The starting design is a nanobody modelled against a RelE/StbE family addiction module toxin from Nevskiaceae. It sits with CDR2 against the target's helices and CDR3 alongside a target strand. Every structure and binding outcome here is a computed prediction, not a measurement.

Target sequence: MKLRFTNRATRDLQRLRAFIADDNPLAARRKIDVLRRSIRTLLDQPQIGREIDQASGMRQWIAGDYVVRYFIDDQILTVNRIWHGKEERPALG

Starting design: QVQLQESGGGLVQAGGSLRLSCAASGRTFSIGTVGWFRQAPGKEREFVATVLLILDFTVYADFVKGRFTLSRDNAKNMVYLQMNSLKPEDTAVYYCGATDSYLLTTNPEDYGYWGQGTQVTVSS

A model of the two together, with the target as the first chain:
């Protein structure tokens, strides 16, 4: 299974890092480590997320404090959006 | 365009250690993934380790997990492969490759940029 982040998801990660930066450096590193482990779990169990749009096959998975929107096509798992649960939920699509 | 240059190879005894470096220059802001591959004579280029740079998310080949560690210095555009507990079967030319997208992949065909390689020779 290959892993891809869309340009929007990359910007989401940049925003997540800014959101986490309010913590002390050690706590911030631990939160990023949890995110990495969540992505590993997603790659091992790609069907773990709930399908939220049948037409696109978009799935959503709540991984602790993080929400991941993704889809799978041709053995590529594409992260479309990713945010912290305390952030405003992005629109579908 | 992106240019990659490997360094740090050499001759080492079995059980020894080496640290390989991959230096990137050019349009380095466009690099999404950097991977290490190796090629022994008569064999195909083999995946070793890769990192998705935006998240420092790493994947290792099963045969090197626990012995090799990927790290990087973002300010210097450097990616490192620390190789410990080296074995004669680790002897190969090691290449770093890069993608210009945020695609984490173990397939060498997905990498668009390559360095020239650095020789690692592990003697018994």
């Amino acid at each position: 299974m290959k892993l891809r982040f869309t340009n929007r998801a990359t910007r989401d990660l940049q925003r997540l890092r800014a959101f986490i930066a309010d913590d002390n450096p050690l706590a911030a590193r631990r939160k990023i480590d949890v995110l990495r482990r969540s992505i590993r779990t997603l790659l091992d169990q790609p069907q773990i997320g709930r399908e939220i749009d049948q037409a696109s096959g978009m799935r959503q998975w709540i991984a602790g404090d993080y929400v991941v929107r993704y889809f799978i096509d041709d053995q590529i798992l594409t992260v479309n959006r990713i945010w912290h649960g305390k952030e405003e939920r992005p629109a579908l699509g | 365009q992106v240019q990659l240059q490997e360094s740090g190879g050499g001759l080492v005894q079995a059980g020894g250690s080496l640290r390989l470096s991959c230096a990137a220059s050019g349009r380095t802001f466009s690099i999404g993934t950097v991977g290490w591959f190796r090629q022994a004579p008569g064999k195909e280029r083999e995946f070793v380790a890769t990192v998705l740079l935006i998240l420092d998310f790493t994947v290792y080949a099963d045969f090197v997990k626990g012995r090799f560690t990927l790290s990087r210095d973002n300010a210097k555009n450097m990616v490192y492969l620390q190789m410990n507990s080296l074995k004669p079967e680790d002897t190969a030319v090691y290449y770093c490759g890069a993608t210009d997208s945020y695609l984490l992949t173990t397939n060498p065909e997905d990498y668009g940029y390559w360095g020239q390689g650095t020789q690692v020779t592990v003697s018994s």

Numbering runs sequentially along each chain, without an antibody scheme. In the binder's CDR2, Leu52 touches the target's Phe5, while Ile54, Leu55 and Phe57 meet helical residues from Thr10 to Arg17 and from Leu35 to Leu43. In CDR3, Tyr102 and Leu104 pair backbone to backbone with the target's Phe5 and Leu3, and Asp110 forms a salt bridge with its Lys2. All mutations are made in the binder, each on the running best.

## Candidate 1: L55Y

Leu55 in CDR2 rests against the target's Leu35 and Arg36. With tyrosine there, the candidate scores far below the starting design. Tyr55 reaches the target's Leu13, Arg17 and Ile32 and gains backbone hydrogen bonds, but the binder's Phe57 loses Arg40 and Leu43. The ring probably displaces the loop.

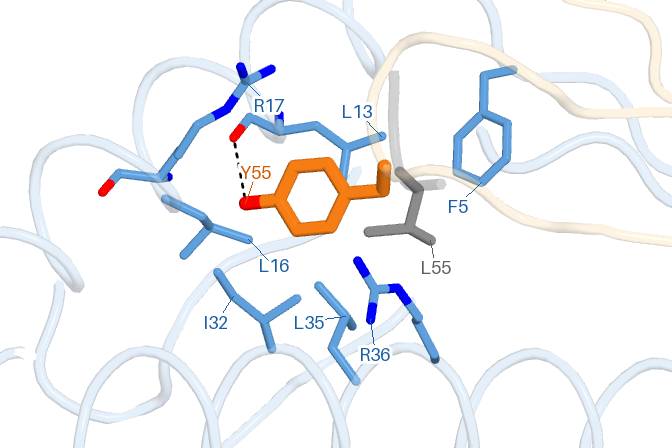
L55Y among the target's Leu13, Arg17, Leu35 and Arg36, with the old side chain gray, the new one orange and target residues blue. The close-ups each come from a single predicted structure, whose polar contacts are dashed; only those that persist from model to model count as bonds in the text.

## Candidate 2: L104T

Leu104 in CDR3 touches the target's Leu3 with its side chain as well as its backbone. Threonine scores above the starting design and becomes the running best. It keeps the pairing and adds a hydrogen bond to the Leu3 backbone, while the binder's Leu52 and Phe57 now reach Leu3. A small hydroxyl side chain seems to suit this strand, even though Asp110 loses its salt bridge.

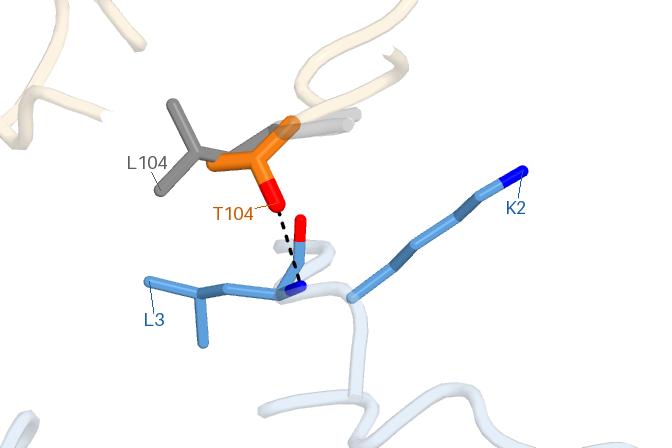
L104T beside the target's Lys2 and Leu3.

## Candidate 3: L55F

Leu55 now lies among the target's Leu13, Leu35, Arg36 and Ile39. Phenylalanine scores far below the running best, and its placement is too uncertain to read contacts from. Since tyrosine also fares badly, the likely problem is the rigid ring they share.

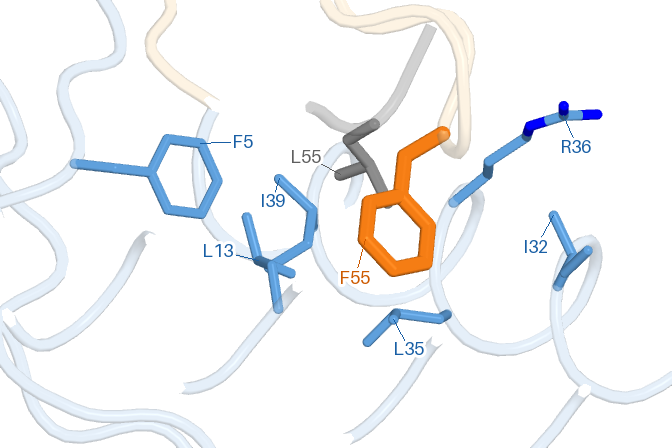
L55F near the target's Leu13, Leu35, Arg36 and Ile39.

## Candidate 4: D56E

Asp56 in CDR2 only grazes the target's Arg36. The glutamate candidate scores about level and is not kept. The longer side chain makes a salt bridge with Arg36, but solvent may compete for such a pair, leaving little net gain.

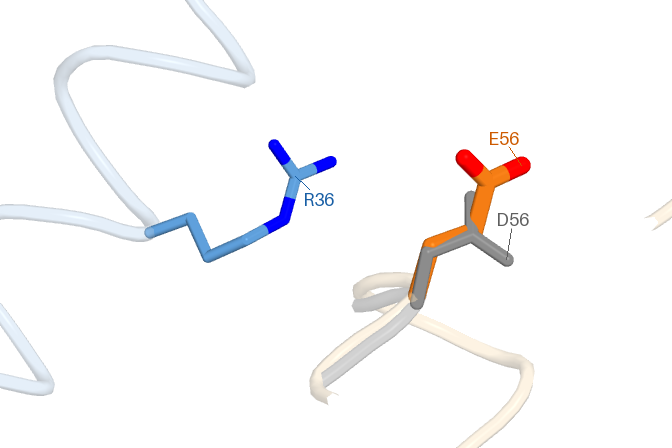
D56E beside the target's Arg36.

## Candidate 5: I54D

Ile54 in CDR2 covers the target's Phe5, Thr10, Leu13 and Gln14. Aspartate puts the candidate far below the running best. It forms a salt bridge with the target's Arg17 and still touches Leu13, but gives up the other three. One ion pair apparently cannot repay lost nonpolar contact and a charge placed beside leucine.

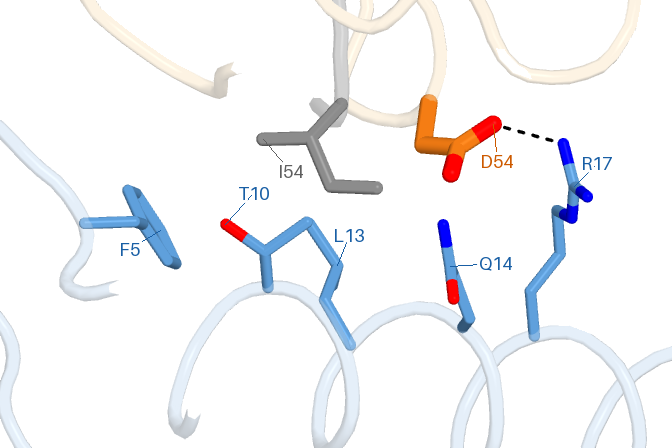
I54D with the target's Phe5, Thr10, Leu13, Gln14 and Arg17.

## Candidate 6: F57E

Phe57 in CDR2 nestles among the target's Leu3, Ile39, Arg40 and Leu43. With glutamate, the candidate scores far below the running best, and no reliable binding arrangement emerges. Despite the nearby arginine, this patch is largely hydrophobic and probably accommodates a carboxylate poorly.

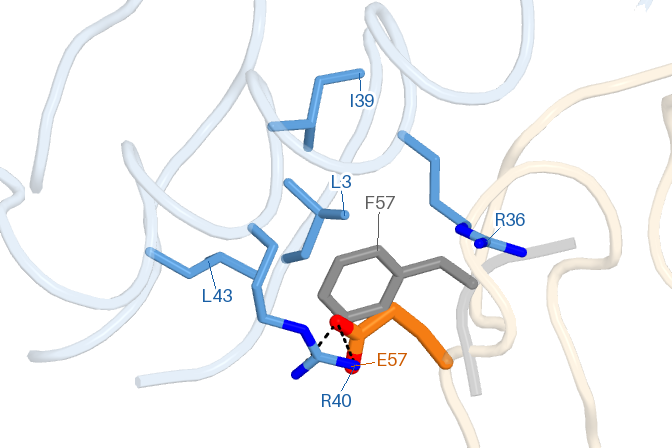
F57E near the target's Leu3, Ile39, Arg40 and Leu43.

## Candidate 7: L103V

Leu103 in CDR3 leans on the target's Lys2 and Arg4. Valine scores much the same, so leucine stays. Val103 retains only Arg4, which suggests that touching Lys2 is worth little.

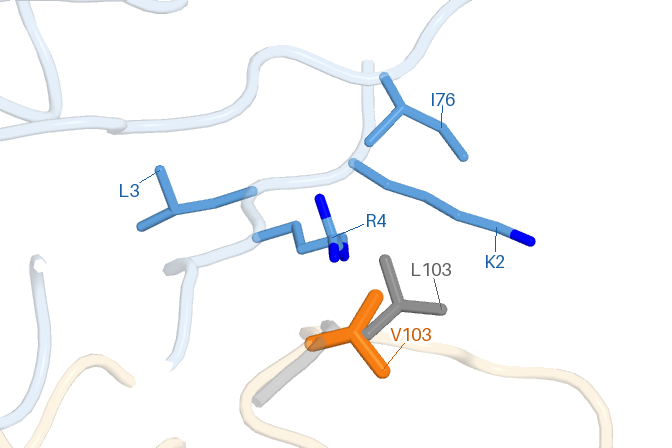
L103V beside the target's Lys2 and Arg4.

## Candidate 8: L52F

Leu52 in CDR2 contacts the target's Leu3 and Phe5. The phenylalanine candidate falls far below the running best. Phe52 trades both partners for the target's Leu13, and the binder's Tyr102 loses its backbone bond to Phe5. The ring seems too large to fit without disturbing the strand pairing.

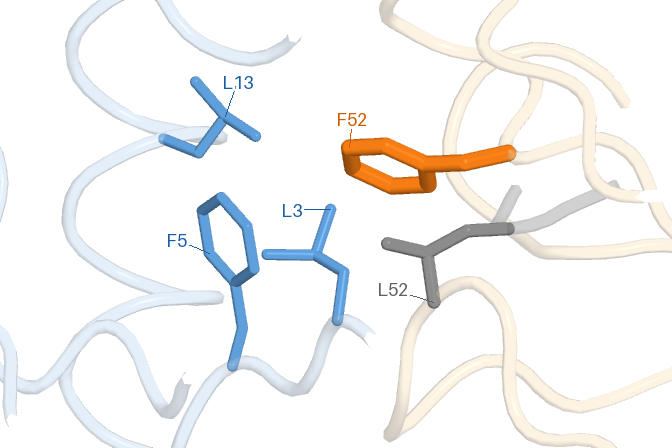
L52F with the target's Leu3, Phe5 and Leu13.

## Candidate 9: T104Q

Thr104 holds the target's Leu3 through backbone pairing and an additional hydrogen bond. Glutamine scores below it and is dropped. Only the pairing survives, so polarity alone seems insufficient: the polar group probably has to sit close to the main chain.

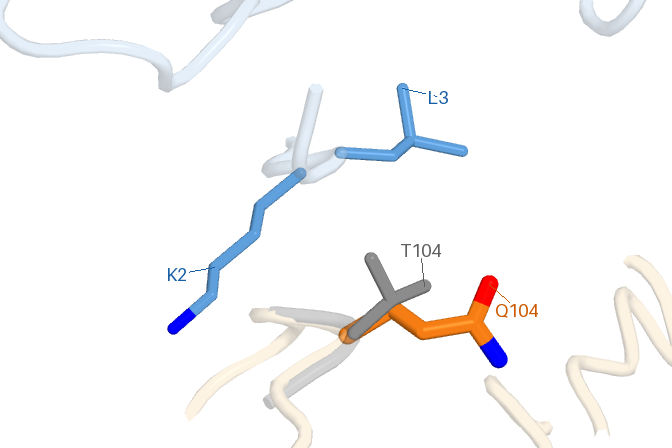
T104Q beside the target's Lys2 and Leu3.

## Candidate 10: F57W

Tryptophan replaces Phe57, the ring lying against the target's Leu3, Ile39, Arg40 and Leu43. The result scores far below the running best. Trp57 keeps those partners and adds Arg36, but the binder's Thr58 loses its hydrogen bonds to Arg40, and Ile54 leaves Thr10. The larger ring likely fits at its neighbors' expense.

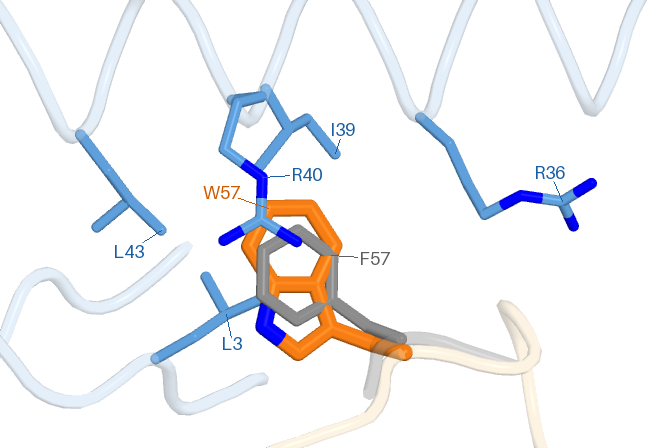
F57W among the target's Leu3, Arg36, Ile39, Arg40 and Leu43.

## Candidate 11: L52Y

Leu52, which spans the target's Leu3 and Phe5, becomes tyrosine. This candidate scores far below the running best. Like phenylalanine, Tyr52 shifts to the target's Leu13. The binder's Ile54 loses Thr10 and Gln14, and its Arg72 approaches the like-charged Arg17. Ring bulk is again the probable cause.

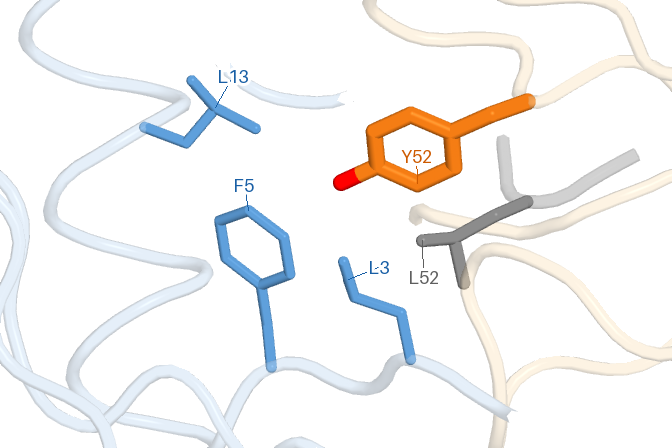
L52Y with the target's Leu3, Phe5 and Leu13.

## Candidate 12: Y102V

Tyr102 in CDR3 pairs with the backbone of the target's Phe5 and touches both Phe5 and Thr10. Valine scores above the running best and is carried forward with L104T. It keeps its hold on Phe5 but lets go of Thr10, while the binder's Ile54 moves from Thr10 toward Arg17. Compact, β-branched valine favors extended backbones, which may steady the pairing.

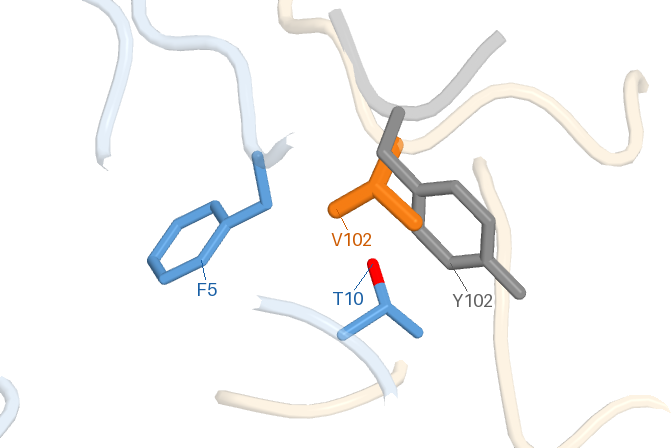
Y102V beside the target's Phe5 and Thr10.

## Candidate 13: L103I

Leu103 at this stage touches just the target's Arg4. Isoleucine lifts the candidate above the running best and is kept. Ile103 has the same partner, so the contacts do not explain the gain. A preference for strand geometry may contribute, although β-branched valine made no difference here while Tyr102 was present.

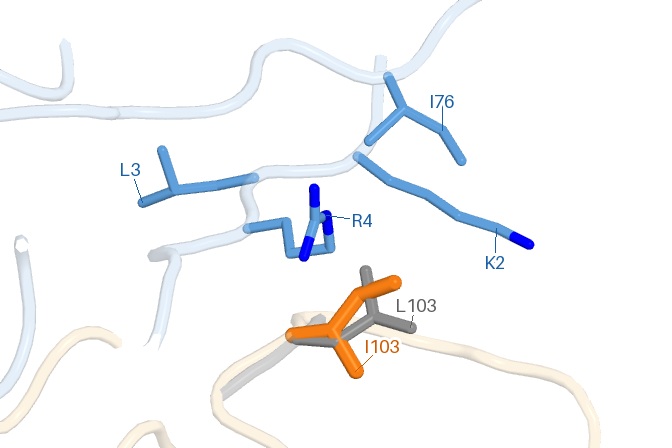
L103I near the target's Lys2, Leu3 and Arg4.

## Candidate 14: T104L

Thr104, hydrogen-bonded to the backbone of the target's Leu3, reverts to leucine. The candidate scores below the running best, so threonine stays. The binder's Asp110 regains its salt bridge with Lys2, but the additional bond to Leu3 disappears and Leu52 loses touch with that residue. Threonine's advantage thus persists with different neighbors.

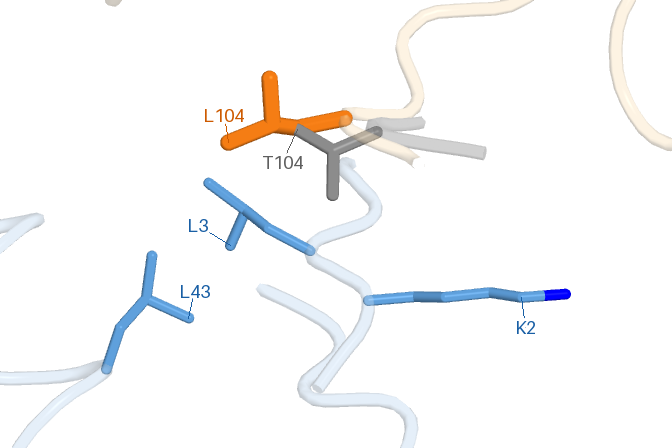
T104L with the target's Lys2, Leu3 and Leu43.

## Candidate 15: V102L

Val102 meets the target's Phe5 through both backbone and side chain. Leucine scores below it and is set aside. Leu102 reaches the target's Thr10, as tyrosine did, while the binder's Ile31 loses Gln14 and Asp56 loses its backbone bond to Arg36. Both larger residues trail valine, suggesting that a short, β-branched side chain matters more than reach.

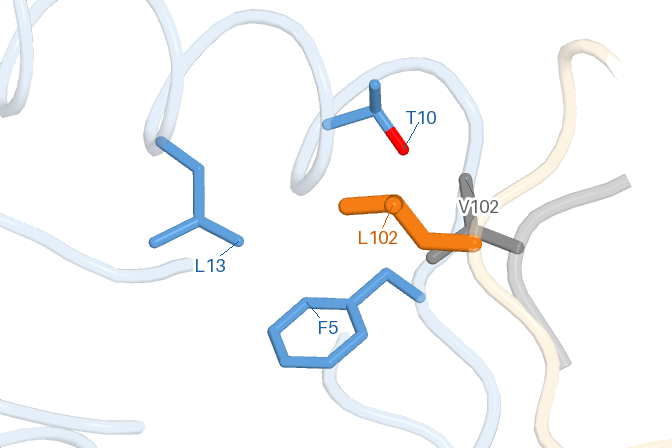
V102L near the target's Phe5, Thr10 and Leu13.

## Candidate 16: N107D

Asn107 in CDR3 has no lasting contact with the target. Aspartate scores about even with the running best and is not adopted. It finds no partner either, so the added charge is probably too distant to matter.

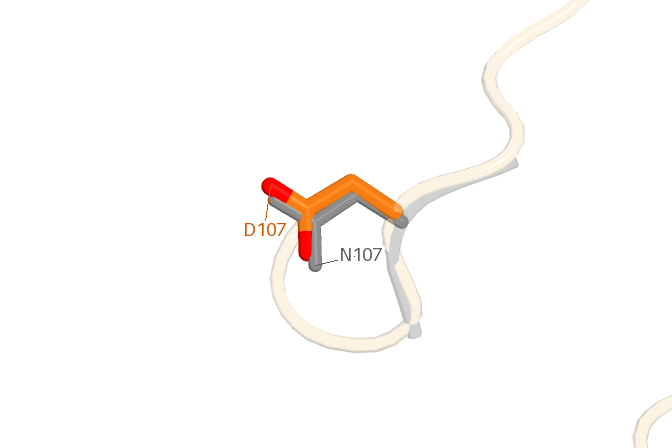
N107D, with no target residue close enough to be drawn.

## Candidate 17: G32K

The binder's Gly32, in CDR1, makes no consistent contact with the target. Lysine scores neither clearly above nor below the running best, which stands. Lys32 also stays unengaged and presumably faces solvent.

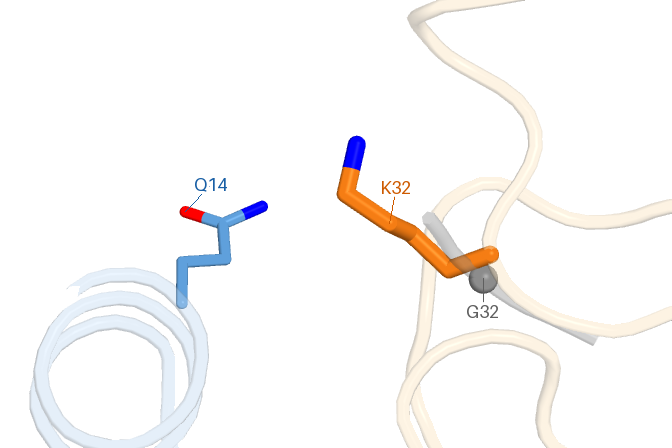
G32K near the target's Gln14.

## The final design

The best design overall carries Y102V/L103I/L104T. It scores far above the starting design, and its interface is predicted with confidence.

Final sequence: QVQLQESGGGLVQAGGSLRLSCAASGRTFSIGTVGWFRQAPGKEREFVATVLLILDFTVYADFVKGRFTLSRDNAKNMVYLQMNSLKPEDTAVYYCGATDSVITTTNPEDYGYWGQGTQVTVSS

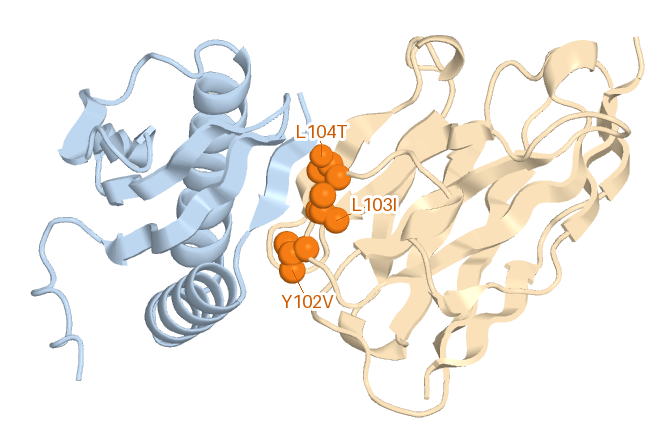
The whole final complex, with the target pale blue, the binder pale orange and the Y102V/L103I/L104T side chains as orange spheres.

## What the target wants

The predictions favor a closely fitted hydrophobic CDR2. The binder's Leu52 lies against the target's Leu3 and Phe5, Ile54 against Leu13, Gln14 and Arg17, Leu55 against Leu35, and Phe57 against Leu3, Ile39, Arg40 and Leu43. Hydrogen bonds from this loop to the target's Arg17, Arg36 and Arg40 complete the fit.

Along the target's strand from Leu3 to Phe5, they favor backbone pairing by a β-branched stretch of CDR3: compact valine at 102, isoleucine at 103, and threonine at 104 with its additional hydrogen bond.

They disfavor aromatic rings at binder positions 52 and 55, a larger ring at 57, acidic residues at 54 and 57, and longer side chains at 102 and 104. A new salt bridge at 56, or a charge at 32 or 107, brings no predicted benefit.